Reading the contacts between a designed minibinder and a ricin B lectin domain

An aspartate in a loop is the most telling residue of this site: it carries a negative charge, and a binder can answer it with a positive one. The target is a ricin B lectin domain-containing protein from Agaricomycetes, and the binder is a 64-residue minibinder. The structures here are computed, and so are the verdicts on binding; no measured affinity stands behind any of them.

Target sequence: MSQIQTGRYNIVNVKQRTVATLADPNDGTPLSADTSNFVDTAKWNVTRLGNGKYQLQNVGSANYANVVSRPPVGSTVEGRNAPTQWVIQETRVRGQYTIATTDSRLFWGLIDEETGTSVELAGSATDQRNWWIFTPTR
Starting binder sequence: QKKLKNFSPYARRMSPKAERRLLEKYIPGGPTDEQVEKASKLYKESGMTHYEFNQFIKNYYASQ

Here is the predicted structure of the unmutated complex.
Amino acid sequence: MSQIQTGRYNIVNVKQRTVATLADPNDGTPLSADTSNFVDTAKWNVTRLGNGKYQLQNVGSANYANVVSRPPVGSTVEGRNAPTQWVIQETRVRGQYTIATTDSRLFWGLIDEETGTSVELAGSATDQRNWWIFTPTR
Amino acid sequence: QKKLKNFSPYARRMSPKAERRLLEKYIPGGPTDEQVEKASKLYKESGMTHYEFNQFIKNYYASQ
């Protein structure tokens, strides 16, 4: 399995082809889908930690991708001042990844391609709507 | 609209279908077309940030 290296990326949904963004710097803003990948709000500083898990910090806001404690299916991924850790693992398809809660049970997903659709936690590791490509960017 | 903030310098974009999906989270049985149109108009015309819009929809409908 290939590990995502520390770096700056767009995070592109495999099925929907939109990117994960944070539209504003408020603590609690939902991550959402957009088509514009050149703006800082669509860019993520992804850091691989010593324990092999990741933090994802939005370039535009400096906020971290985060979620409520013990989140249920359907929980919105939000930009928050405080970091949390994520599990990023390659799927059966080379170059395509899941982004999961630390218990590896719930995954970032987009239910459709629409601009503004929230990134939400889903239960399937095999649904391509929950798979992502990390594309290096400046 | 108490606590409305000026538009963030970051892009504010949300399609009507995405607005419908947001409303579906808080309206049992899903929104009417009129509710989606009102929400879309509110977001486009109010200058709300994405955060503020989501909080408004959640608070307005979560007590239903």

That aspartate is the target's D112. In the starting model the binder's R21, on helix 1, forms a salt bridge with it and packs on I111. Nearby, the binder's S15, K17 and A18 meet the target loop from E114 to G116. On the other side of the interface, the binder's helix 3 brings H50, Y51 and N54 to the target stretch from A23 to P30. Each design below changes the running best, and you can guess each answer before reading on.

Start with S15->E. S15 sits in a loop of the binder, where it hydrogen-bonds to the target's E114 and pairs backbone to backbone with T115. What is the expected effect of this mutation on binding? It is expected to diminish binding, and by a large margin, so the starting design stays the running best. The model no longer places residue 15 reliably. A likely reason is charge: the new glutamate would sit beside E114, and like charges repel.

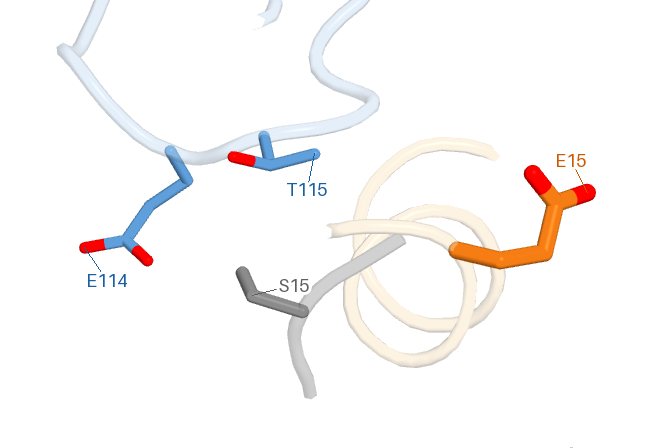
The S15->E mutation near target residues E114 and T115, with the old side chain gray, the new one orange, the target's residues blue, and the variant laid onto the earlier design's pose. Here and below, any dashes link polar atoms that lie close in one sampled model; the discussion ignores those that don't recur across predictions.

Next come four mutations together: R13->S, K41->R, K44->R and N54->H. R13 forms a salt bridge with the target's D34, N54 packs on P30, and the two helix 2 lysines touch nothing steadily. Does this variant still hold onto the target as well as before? Yes, and the prediction says better, so it becomes the running best. S13 makes only slight contact with T115 and G116, H54 still packs on P30, and the whole pose shifts. K25 loses its hydrogen bond to T76, and H50 its packing on P30. The listed contacts don't explain the gain, and the four mutations can't be told apart.

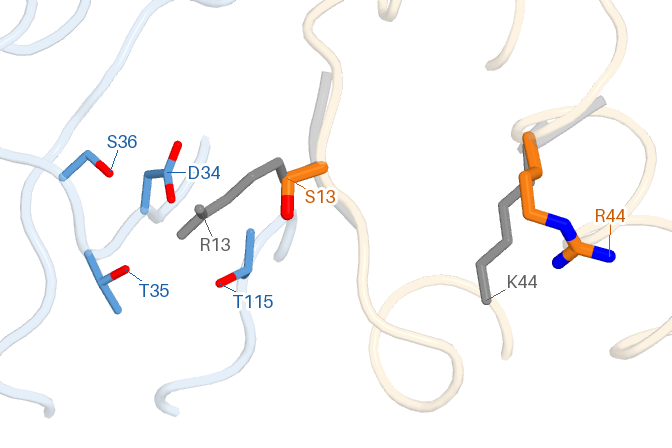
The R13->S and K44->R mutations, with target residues D34, T35, S36 and T115.

Now take R20->E, on helix 1. R20 has no steady contact with the target. Sort the mutation into one of three bins: stronger binder, weaker binder, or no change. The predicted bin is weaker binder, and the running best stays. E20 touches nothing on the target either, while R21 newly packs on D112 and K25 regains its hydrogen bond to T76. Those gains point the other way, so the contacts leave this result unexplained.

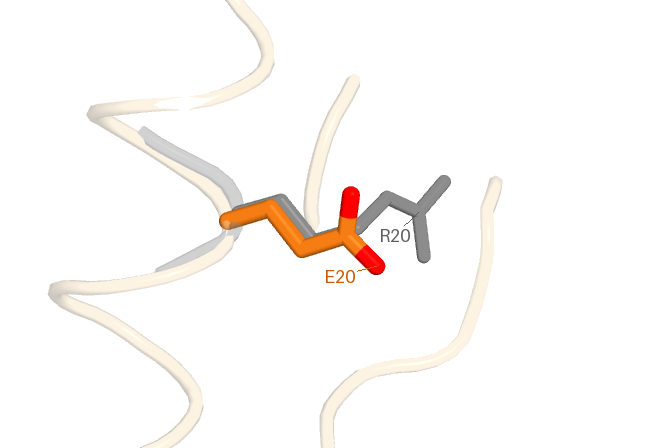
The R20->E mutation, with no target residue close enough to be drawn.

Another group of four follows: K2->R, F7->E, S13->Q and Y51->P. K2 hydrogen-bonds to the backbone of the target's A62, F7 has no steady contact, and S13 makes slight contact with T115 and G116. Y51 packs on N26, G28 and T29, and its backbone hydrogen-bonds to D24. Is this variant predicted to be a stronger binder than the running best? No, it is predicted to be much weaker, and it is set aside. None of the four new residues gets a trustworthy placement. Proline has no backbone N-H to give and often disrupts helices, which may contribute at position 51, but the blame can't be divided.

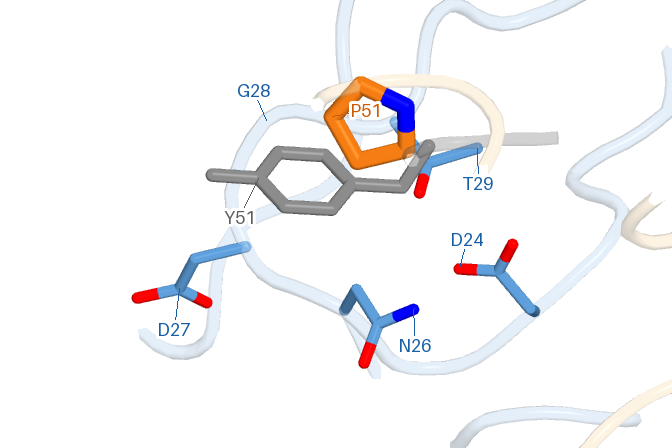
The Y51->P mutation, with target residues D24, N26, D27, G28 and T29.

The next design pairs K5->I with Y51->K. K5 packs on the target's G60, and Y51 makes the contacts just described. Does the binder become less sticky toward the target? Yes, it is predicted to be less sticky, and the running best is kept. K51 keeps every contact the tyrosine had, while I5 loses its hold on G60. That lost packing may matter, as may the swap of an aromatic ring for a flexible charged chain, but the pair doesn't separate the two.

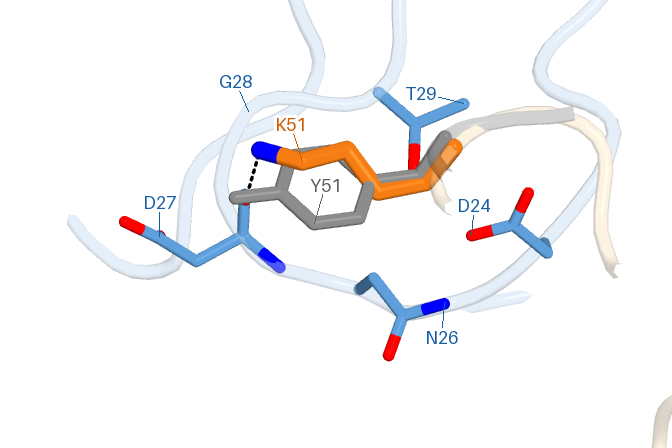
The Y51->K mutation, with target residues D24, N26, D27, G28 and T29.

K2->Q and R21->M come together next. K2 hydrogen-bonds to the backbone of A62, and R21 holds D112 by a salt bridge while packing on I111. Does the variant lose or gain affinity relative to the running best? It loses predicted affinity, and a great deal of it, so nothing is carried forward. Neither new residue is modelled with confidence. Methionine has no charge to offer D112, which probably hurts, though K2->Q changes at the same time.

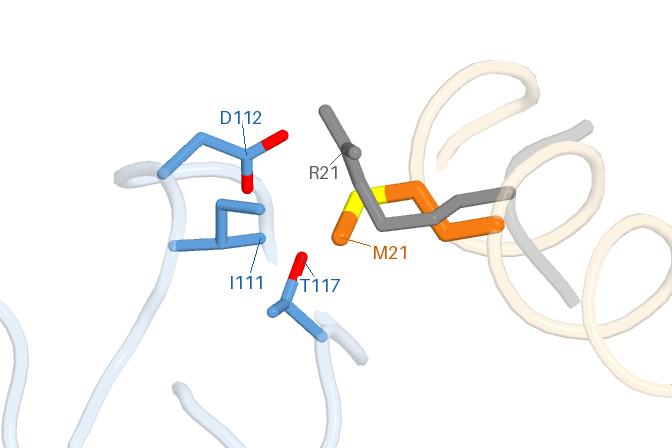
The R21->M mutation, with target residues I111, D112 and T117.

D33->P changes a helix 2 residue that has no steady contact with the target. What is its expected effect on binding? It is expected to have no real effect, and the running best stays. P33 also makes no contact, but the pose shifts and K25 loses its salt bridge with the target's E120. The model seems able to spare that bridge, perhaps because the rest of the interface makes up for it.

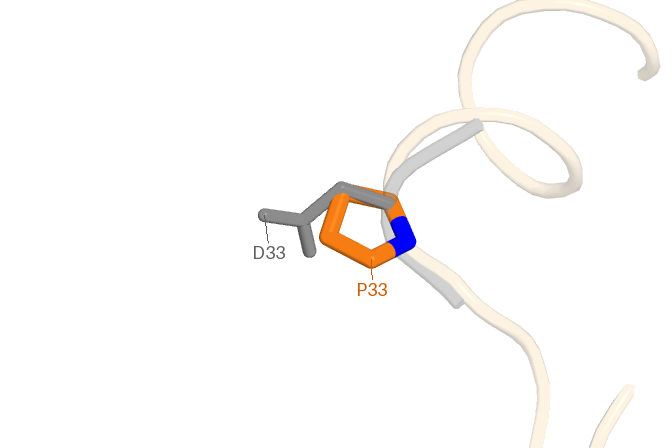
The D33->P mutation, with no target residue close enough to be drawn.

K17->L is a single change on helix 1, where K17 packs on the target's E114. Does the variant still hold onto the target as well as before? No, it is predicted to hold on far less well, and it is dropped. The pose of L17 can't be relied on. Leucine is greasy and uncharged, so it probably makes a poor neighbor for an acidic residue that suits lysine.

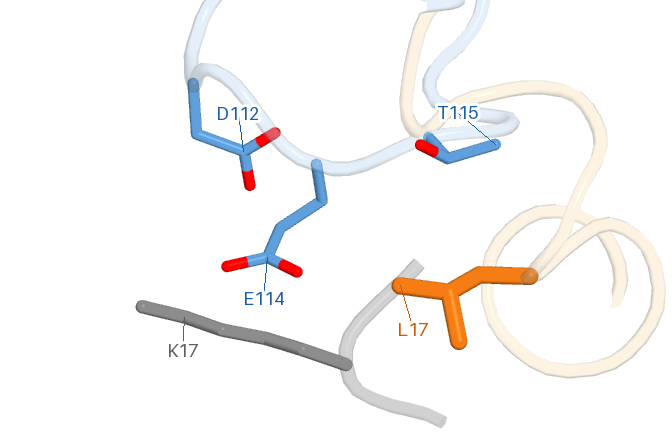
The K17->L mutation, with target residues D112, E114 and T115 and the variant laid onto the earlier design's pose.

Here R21->K is joined by Y51->E. R21 has its salt bridge with D112 and its packing on I111; Y51 has its place against N26, G28 and T29. Stronger binder, weaker binder, or no change? Weaker binder, by a wide predicted margin, and the running best remains. Neither new side chain is placed dependably. Lysine keeps the positive charge at 21, so the loss may come from its different shape, from the acid put in place of the tyrosine, or from both.

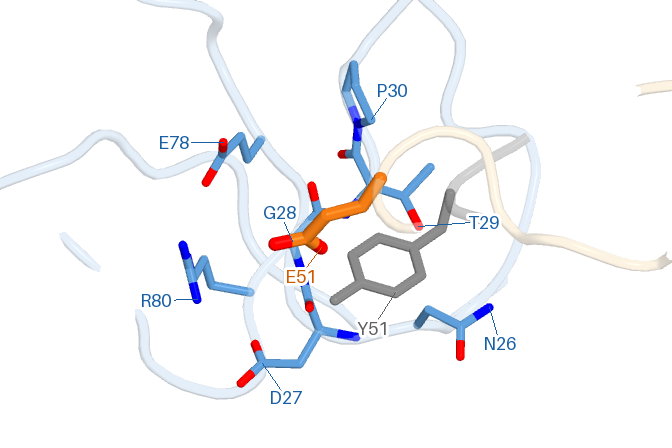
The Y51->E mutation, with target residues N26, D27, G28, T29, P30, E78 and R80 and the variant laid onto the earlier design's pose.

K2->M tests position 2 by itself. K2 hydrogen-bonds to the backbone of A62. Is this variant a stronger binder than the running best? No, the two are predicted to be equivalent, so the running best is unchanged. M2 has no steady contact, because methionine can't replace the lysine's hydrogen bond. That bond therefore appears to add little here.

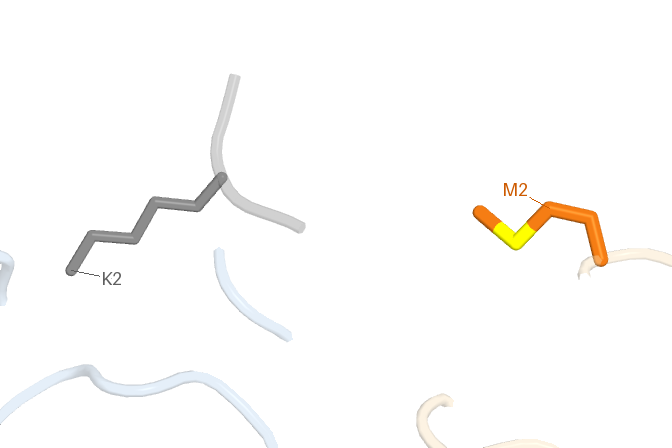
The K2->M mutation, with the old binder laid onto the new pose and no target residue close enough to be drawn.

A18->K swaps a small helix 1 residue that packs on the target's G116. Does the binder become less sticky toward the target? Yes, much less sticky by prediction, and the mutation is not kept. K18 has no settled position in the model. Size is the likely problem: alanine fits closely against glycine, and a long charged chain probably does not.

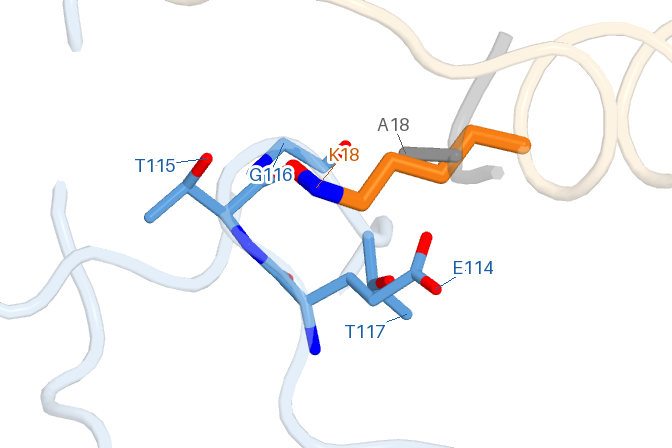
The A18->K mutation, with target residues E114, T115, G116 and T117.

F7->S and R21->A are made together. F7 has no steady contact, while R21 bridges to D112 and packs on I111. Does this variant lose or gain affinity? It loses much of its predicted affinity, and the running best stands. The model is unsure of both new residues. Alanine removes both the charge and the bulk that R21 offers, a plausible cause, although F7->S may share in it.

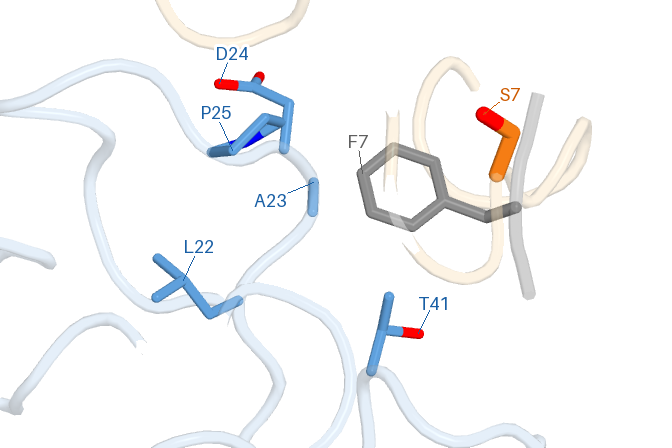
The F7->S mutation, with target residues L22, A23, D24, P25 and T41.

Four mutations arrive at once: F7->W, S13->D, A18->F and Y51->I. F7 has no steady contact, S13 lightly meets T115 and G116, A18 packs on G116, and Y51 packs on N26, G28 and T29. What is the expected effect on binding? It is expected to diminish binding severely, and the running best is kept. No new residue has a believable pose. A bulky ring at 18 may clash where alanine fits, but no single mutation can be blamed.

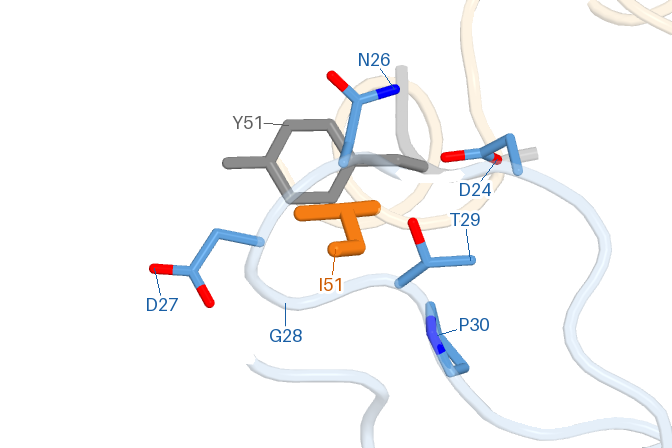
The Y51->I mutation, with target residues D24, N26, D27, G28, T29 and P30 and the variant laid onto the earlier design's pose.

F7->N and H54->N form the next pair. F7 has no steady contact, and H54, on helix 3, packs on the target's P30. Does the variant hold onto the target as well as before? Yes, just as well by prediction, which leaves the running best in place. N54 packs on P30 as the histidine did, and N7 touches nothing, so the contacts hardly change.

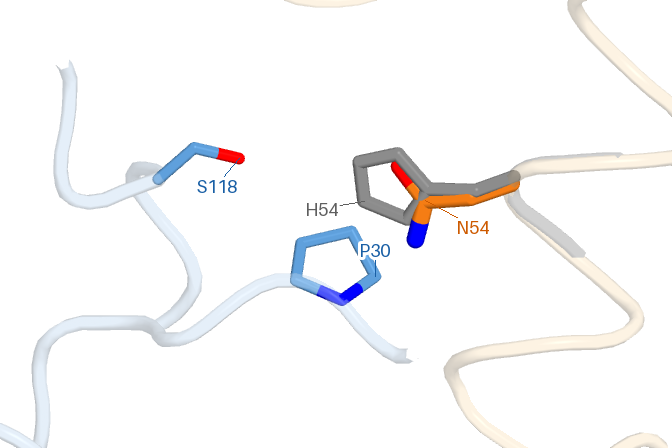
The H54->N mutation, with target residues P30 and S118.

S8->I changes a loop residue with no steady contact. Which bin: stronger binder, weaker binder, or no change? Stronger binder, the model predicts, and this design becomes the running best. I8 doesn't touch the target itself, but its neighbor F7 now packs on P25 and G60, and Y10 on V39. The greasy isoleucine may help settle the loop so that these aromatic rings reach the target.

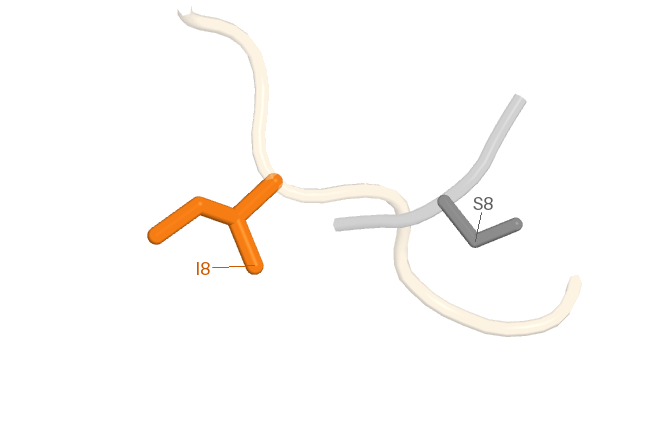
The S8->I mutation, with the old binder laid onto the new pose and no target residue close enough to be drawn.

Last, E19->V and R20->E are combined on helix 1. Neither E19 nor R20 has a steady contact with the target. Is this variant a stronger binder than the running best? Yes, it is predicted to be stronger, and it replaces the running best. V19 and E20 make no steady contact either, so the interface doesn't explain the gain. R20->E alone was predicted to hurt in an earlier background; either V19 or the changed loop could account for the difference.

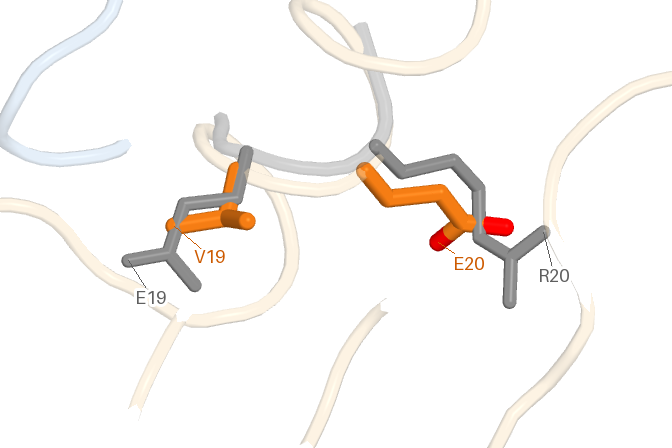
The E19->V and R20->E mutations, with no target residue close enough to be drawn.

This last variant is the best design overall, and its predicted binding is far better than the start's.

Best design sequence: QKKLKNFIPYARSMSPKAVERLLEKYIPGGPTDEQVEKASRLYRESGMTHYEFHQFIKNYYASQ

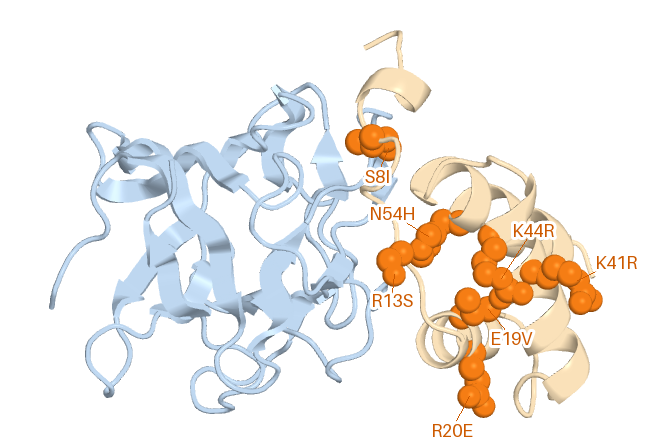
The whole final complex, with the target pale blue, the binder pale orange, and the side chains that differ from the start shown as orange spheres.

What does this target want from a binder? Around its acidic loop, the predictions favor a small polar serine at binder position 15, a lysine at 17 beside E114, and a small alanine at 18 against G116. An acid at 15, a leucine at 17 or a lysine at 18 was each enough, alone, to cost a great deal of predicted binding. Arginine at 21 looks best for D112 and I111: methionine, lysine and alanine all came with large predicted losses, though always alongside another mutation.

On the other side, the predictions favor keeping tyrosine at 51 against N26, G28 and T29. Proline, lysine, glutamate and isoleucine all accompanied losses, again never alone. Position 54 needs only something that packs on P30, and asparagine and histidine both do. Phenylalanine at 7 packs on D24, P25, T41, G60 and S61 in the best design, so it now looks worth keeping, even though asparagine there did no harm before S8->I.

Positions 2 and 33 look forgiving, since K2->M and D33->P changed little. Positions 8, 19 and 20 carry a subtler lesson: residues that never touch the target can still shift the prediction, and the same mutation can hurt in one background and be part of a gain in another.